Q: The target is a Sel1 repeat-containing protein: MAKGSTSLRKALKEMQQDTPDLKLALELLEKAAKQGNGEALYAIGSWYLHGNLVKQDLSMAVQFLLEAAESNYPDAWFDLAICYEKGAGIKRNFKEAFACYLNAAIAGDKQAIYEVGRCYYHGIGIAKNITVASIWLKQAKAQGVTE

The starting nanobody, numbered sequentially along its chain: AVQLQASGGGFVQPGGSLRLSCAASGFTVGGNIMGWFRQAPGKEREFVSAIRPIRDRTYYADSVKGRFTISRDNSKNTVYLQMNSLRAEDTATYYCARDLLFLPEEAIYEGIGYVWGQGTQVTVSS

Folding the sequences together gives this model.
Amino acid sequence: MAKGSTSLRKALKEMQQDTPDLKLALELLEKAAKQGNGEALYAIGSWYLHGNLVKQDLSMAVQFLLEAAESNYPDAWFDLAICYEKGAGIKRNFKEAFACYLNAAIAGDKQAIYEVGRCYYHGIGIAKNITVASIWLKQAKAQGVTE
Amino acid sequence: AVQLQASGGGFVQPGGSLRLSCAASGFTVGGNIMGWFRQAPGKEREFVSAIRPIRDRTYYADSVKGRFTISRDNSKNTVYLQMNSLRAEDTATYYCARDLLFLPEEAIYEGIGYVWGQGTQVTVSS
Repeated sequence: MAKGSTSLRKALKEMQQDTPDLKLALELLEKAAKQGNGEALYAIGSWYLHGNLVKQDLSMAVQFLLEAAESNYPDAWFDLAICYEKGAGIKRNFKEAFACYLNAAIAGDKQAIYEVGRCYYHGIGIAKNITVASIWLKQAKAQGVTE
Repeated sequence: AVQLQASGGGFVQPGGSLRLSCAASGFTVGGNIMGWFRQAPGKEREFVSAIRPIRDRTYYADSVKGRFTISRDNSKNTVYLQMNSLRAEDTATYYCARDLLFLPEEAIYEGIGYVWGQGTQVTVSS
């Protein structure tokens, strides 16, 4: 049973109303996140990452994304990979970026399959290997992702 | 104030093309999940397409996949929907929408948490 799933489900149900109570939905999302729900943690991390609902804070975003990634939520791994690759809210680290892209791909993120291939092609966080890159990029294309 | 203004609708023959535009003000489209939904007379609003921030990851309803392309121009703060190979069943009012909350992927398809703009009419008829 997923942590915080009852609170998350209640937040979604509130947002389906004709006139949603946004304050209540936000409180329910925060409760779900405190209970360790990966989807709620990712949502809050995204608020800080983009400055939605709260003032942008890249360091706070990374903290929430790290917790969401512990739940193996694919979008959290993917967004973390970008943060590591660009040094956004965390010290730039290409090896960690590659590891995060790989984890996202394993967890089912189709865009991450392309990004792993790109990392092999350019030697980003992993030794350059065009043969392996080609395998990953062909797989991404087969799943409808080309860049 | 936050505003979403969809435009570019019109009359078109089957097989034709249209490009819808959604100009946003009061927020940046590049930091939000943006979507297109449509509603035909007597039918419920249905998901058409969405685009996420970061690497412009895109989603499409099965009924439009391969024919419609969502895109974003951050310099113009505008989202587009390129509609090719239009069919009579594509006739609907098209709505641009913003997802403020970054809810799970299931919510994207169901339109949960979206804030809506004004719609634009697309009519596909011979």

A: All structures and binding outcomes here come from computation rather than measurement.

Q: What does I54A+R55F+G113R do to the nanobody?

A: It ranks lower than the start, which remains the current lead. Binder A54 keeps target H50 but no longer reaches D79 or I82, and F55 gives up a salt bridge to target E115. The binder also shifts, so the cause is hard to assign.

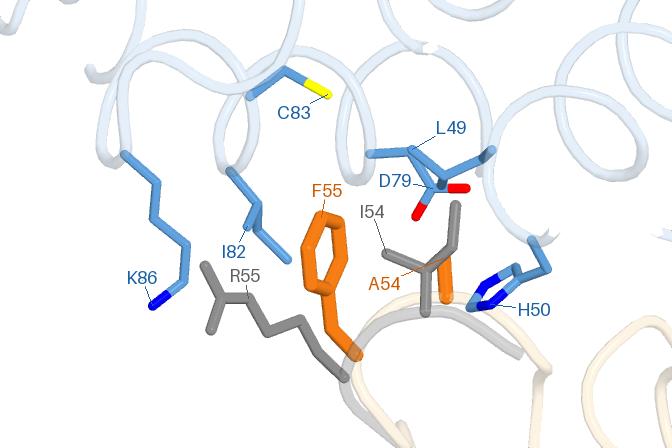
R55F+I54A near target H50, I82 and K86, with the old binder overlaid on the new pose, old side chains gray, new ones orange and target residues blue. Only one of the repeated predictions is pictured each time, with dashes for its possible hydrogen bonds; the text goes by what most predictions agree on, which may be fewer bonds.

Q: And G31I+L101W+P104I?

A: Predicted affinity is far lower. Originally, binder G31 and L101 make backbone hydrogen bonds to target N52 and W47, and P104 rests against target E39. The variant cannot be placed reliably, so crowding is only a possible explanation.

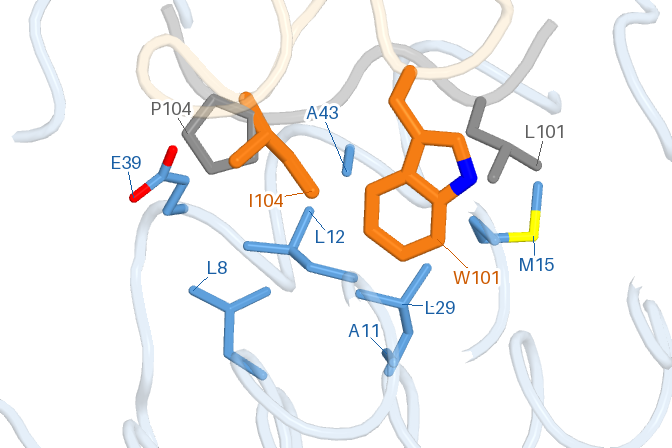
L101W+P104I beside target L12, M15 and E39.

Q: How does R52F+L101M+G113F fare?

A: It scores far below the current lead. Phenylalanine cannot reproduce binder R52's hydrogen bond to target Y42 or salt bridge to D75, but no dependable structure emerges to distinguish the three changes.

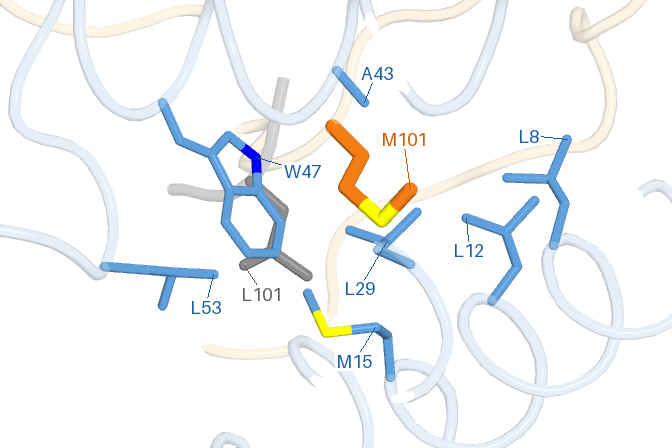
L101M among target M15, W47 and L53.

Q: What about R52M+I54L+I112Y?

A: That is a predicted loss. Binder L54 adds contact with target L49, but M52 only grazes target Y42 and D75, and Y112 keeps target Q16 while losing L12 and M15. The losses seem to outweigh the extra packing.

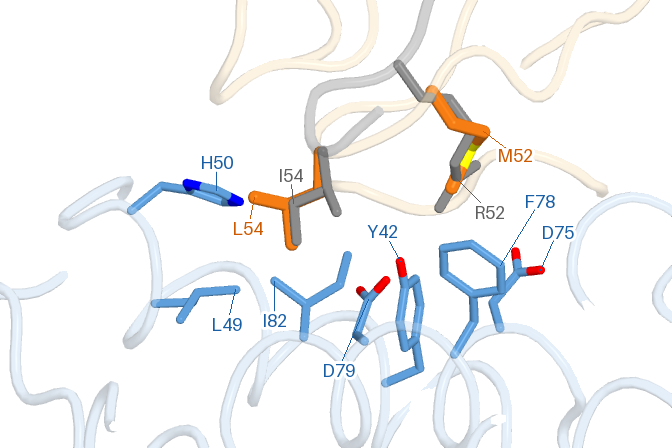
I54L+R52M with target Y42, L49, D75 and I82.

Q: Where does T28S+I54D+Y109L land?

A: About level, so the current lead stays. Binder positions 28 and 109 have no steady target contact before or after. Binder D54 keeps target I82, loses H50 and approaches the similarly negative D79; the contacts don't explain why this is tolerated.

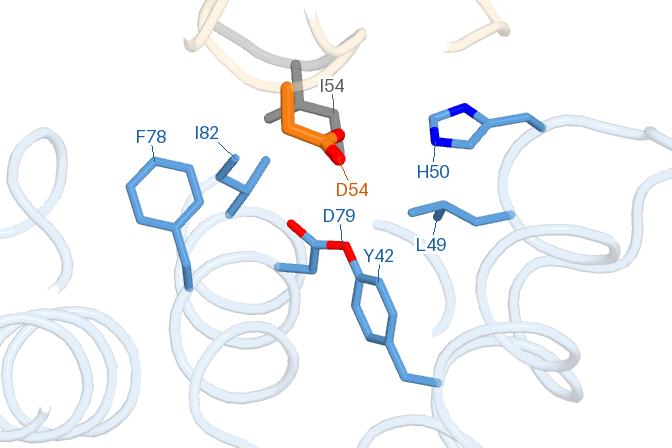
I54D near target H50, D79 and I82.

Q: What follows from F102L+E105S+A107E?

A: A large predicted loss. In the current lead, F102 lies against target A43, S46 and H50, whereas binder E105 and A107 only brush the surface. That casts suspicion on losing the ring, although the variant's placement is uncertain.

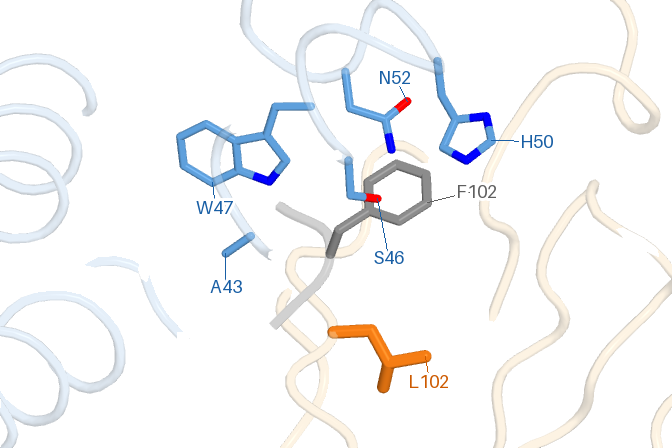
F102L beside target A43, S46 and H50.

Q: And R57D+L100P?

A: It ranks higher and becomes the current lead. Binder D57 surrenders arginine's salt bridges to target D75, D79 and D109, and sits near D109's like charge, but binder R55 takes over the D75 and D109 bridges. Binder P100 trades contact with target L53 for packing and a backbone hydrogen bond at N52. Proline may steady CDR3, though neither change is tested alone.

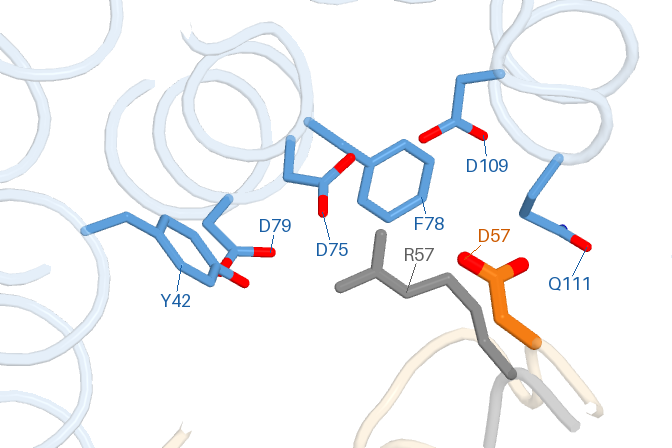
R57D facing target D75, D79 and D109.

Q: How about R55W+F102S+P104Y?

A: This step ranks far lower, with no trustworthy binding arrangement. It removes the charge binder R55 now offers target D75 and D109, the F102 ring against target H50, and the proline beside target L8 and E39. Any of these could matter.

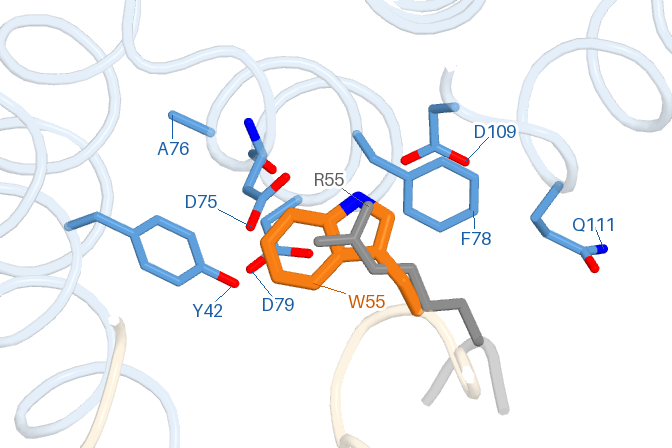
R55W near target D75, F78 and D109, with the variant overlaid on the earlier pose.

Q: What happens with F102N+L103I?

A: Predicted affinity is much lower. Binder I103 still touches target L12 and L29, while N102 replaces packing against target A43, S46 and H50 with a hydrogen bond to S46. A small polar group appears a poor substitute for the broad aromatic surface.

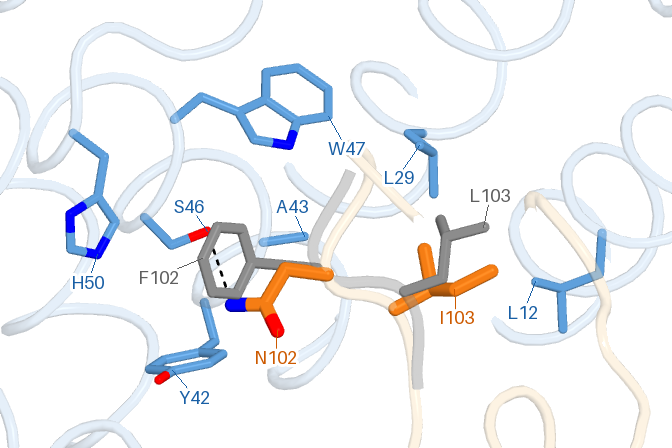
F102N+L103I with target L12, L29, S46 and H50.

Q: And I54R+D57R+E105R?

A: It scores above the current lead and replaces it. Binder R54 extends from target H50 to L49 and I82, and forms a salt bridge and backbone hydrogen bond with D79. Restored R57 pairs with target D75, D79 and D109, while position 105, previously unengaged, bridges target D75 and D109. Binder R55 moves to target E85 and Y101. Together, the arginines plausibly complement this acidic patch.

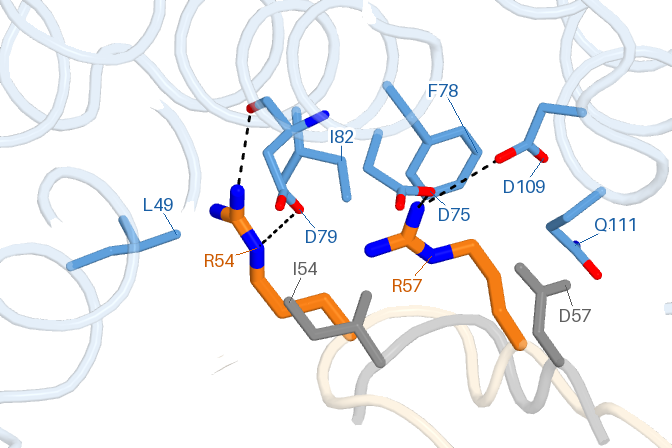
I54R+D57R among target L49, D75, D79 and D109.

Q: What does R54K+P104Y give?

A: A large predicted loss, and no reliable placement. Lysine keeps the charge but may not match arginine's hydrogen bonding at target D79; tyrosine may fit poorly where proline meets target L8, L12 and E39. Both steps containing P104Y fall sharply, but neither isolates it.

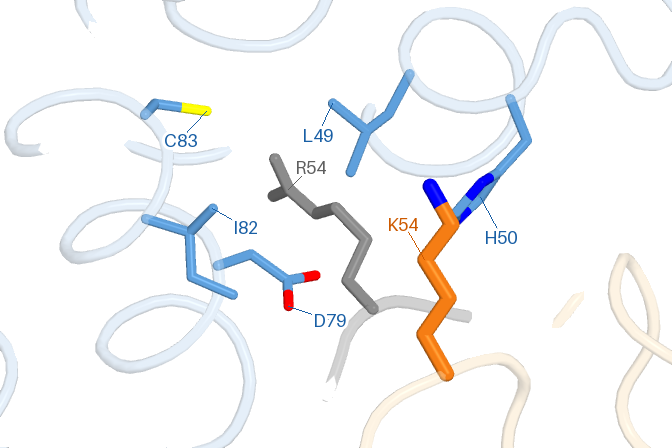
R54K beside target H50, D79 and I82.

Q: How does R52G+D99N+E110A compare?

A: It ranks about the same and is not kept. Binder G52 loses target Y42 and D75, N99 stays out of steady contact, and position 110 still skims target Q16. Binder R54 exchanges target L49 and H50 for F78 and D109, perhaps compensating.

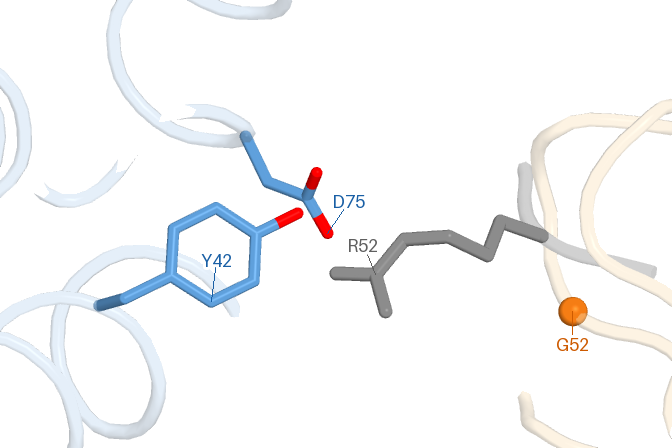
R52G next to target Y42 and D75.

Q: What about P53L+E110N+I112Q?

A: It scores far below the current lead. There, binder P53 rests on target H50, and I112 covers target L12, M15 and Q16. Polar glutamine may suit that largely hydrophobic patch poorly, but the new geometry is too uncertain to tell.

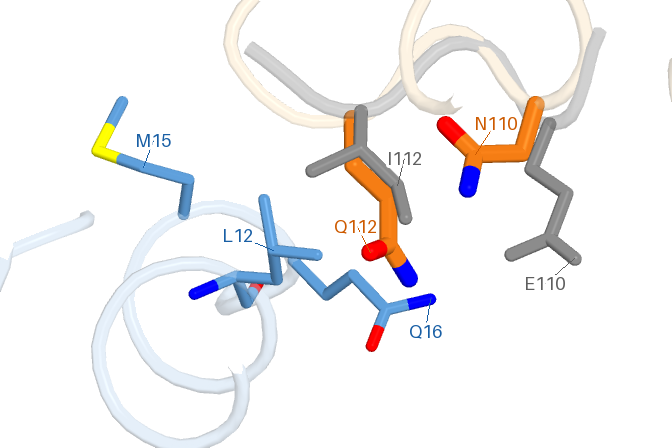
I112Q+E110N near target L12, M15 and Q16, with the variant overlaid on the earlier pose.

Q: And F102L+I112Y?

A: The predicted loss is large. Binder L102 keeps target S46 but loses H50, and Y112 leaves target L12 and hardly reaches M15 or Q16. Binder R52 also loses its polar contacts. Poorer packing at either changed site could contribute.

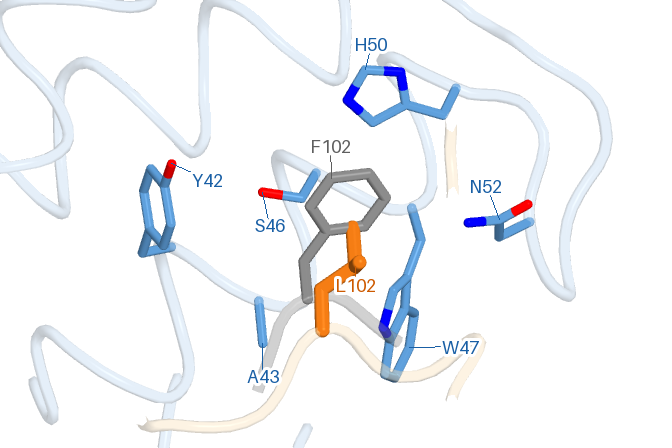
F102L among target Y42, S46 and H50.

Q: Where does R52L+F102L+R105S rank?

A: Far lower. Binder L52 disengages from target Y42 and D75, L102 again misses target H50, and S105 swaps salt bridges to target D75 and D109 for a hydrogen bond to E39. Both charge pairing and packing appear to suffer.

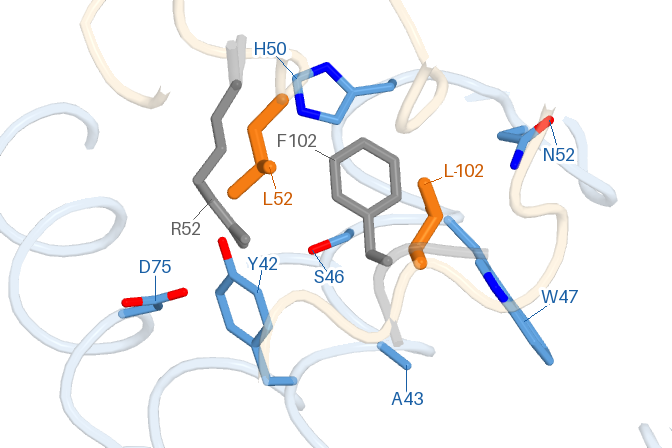
F102L+R52L with target Y42, S46, H50 and D75.

Q: What does R52G+E110A do?

A: Predicted affinity is far lower. Binder G52 loses target Y42 and D75, A110 settles against target Q16, and the binder shifts, pulling its P53 and R54 off target H50. The same pair holds level when D99N is included, so D99N seems to help in this background, though it has no steady contact to explain why.

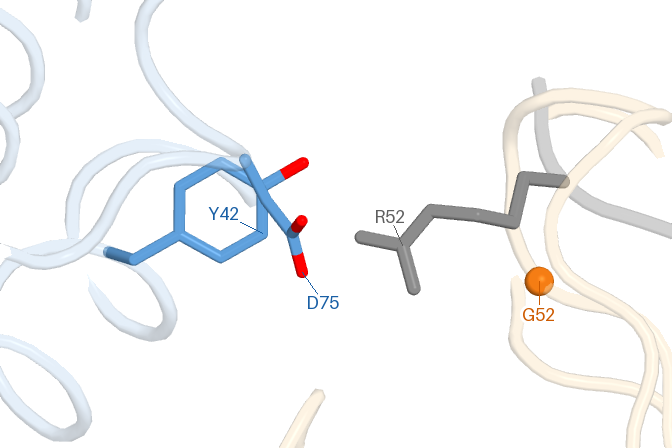
R52G beside target Y42 and D75.

Q: Which design ranks highest overall?

A: The one carrying I54R+L100P+E105R, with R57 restored. It ranks far above the start, and its predicted interface is moderately confident: AVQLQASGGGFVQPGGSLRLSCAASGFTVGGNIMGWFRQAPGKEREFVSAIRPRRDRTYYADSVKGRFTISRDNSKNTVYLQMNSLRAEDTATYYCARDPLFLPREAIYEGIGYVWGQGTQVTVSS

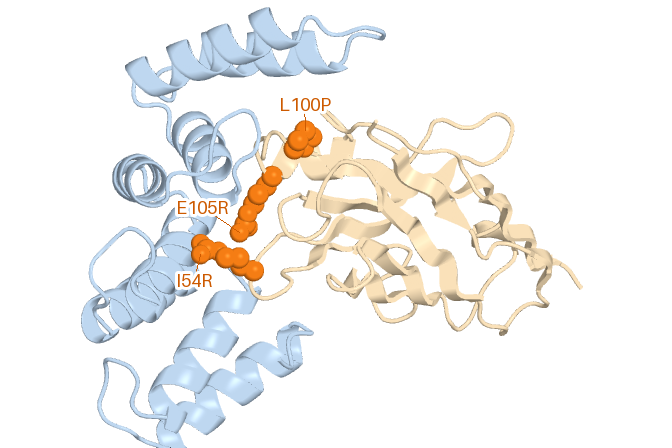
The final complex, with the target pale blue, the binder pale orange and the I54R+L100P+E105R side chains as orange spheres.

Q: What does this target want from a binder?

A: The predictions favor arginines at binder positions 54, 57 and 105, facing target D75, D79 and D109, although their benefit is seen only as a group. Binder R52 adds bonds to target Y42 and D75, and R55 pairs with target E85 and E115. Binder G31, N32 and P100 hydrogen-bond to target N52.

They also favor hydrophobic packing from CDR3: aromatic F102 against target S46 and H50, aliphatic L101, L103 and I112 across the patch containing target L12, M15 and L29, and compact P104 beside target L8 and E39.

Avoid smaller or polar replacements for binder F102, bulkier residues at 104, and tyrosine or glutamine at 112. Removing binder R52 usually accompanies a predicted loss too. Each warning comes from combined changes, so the cost of any single one remains an inference.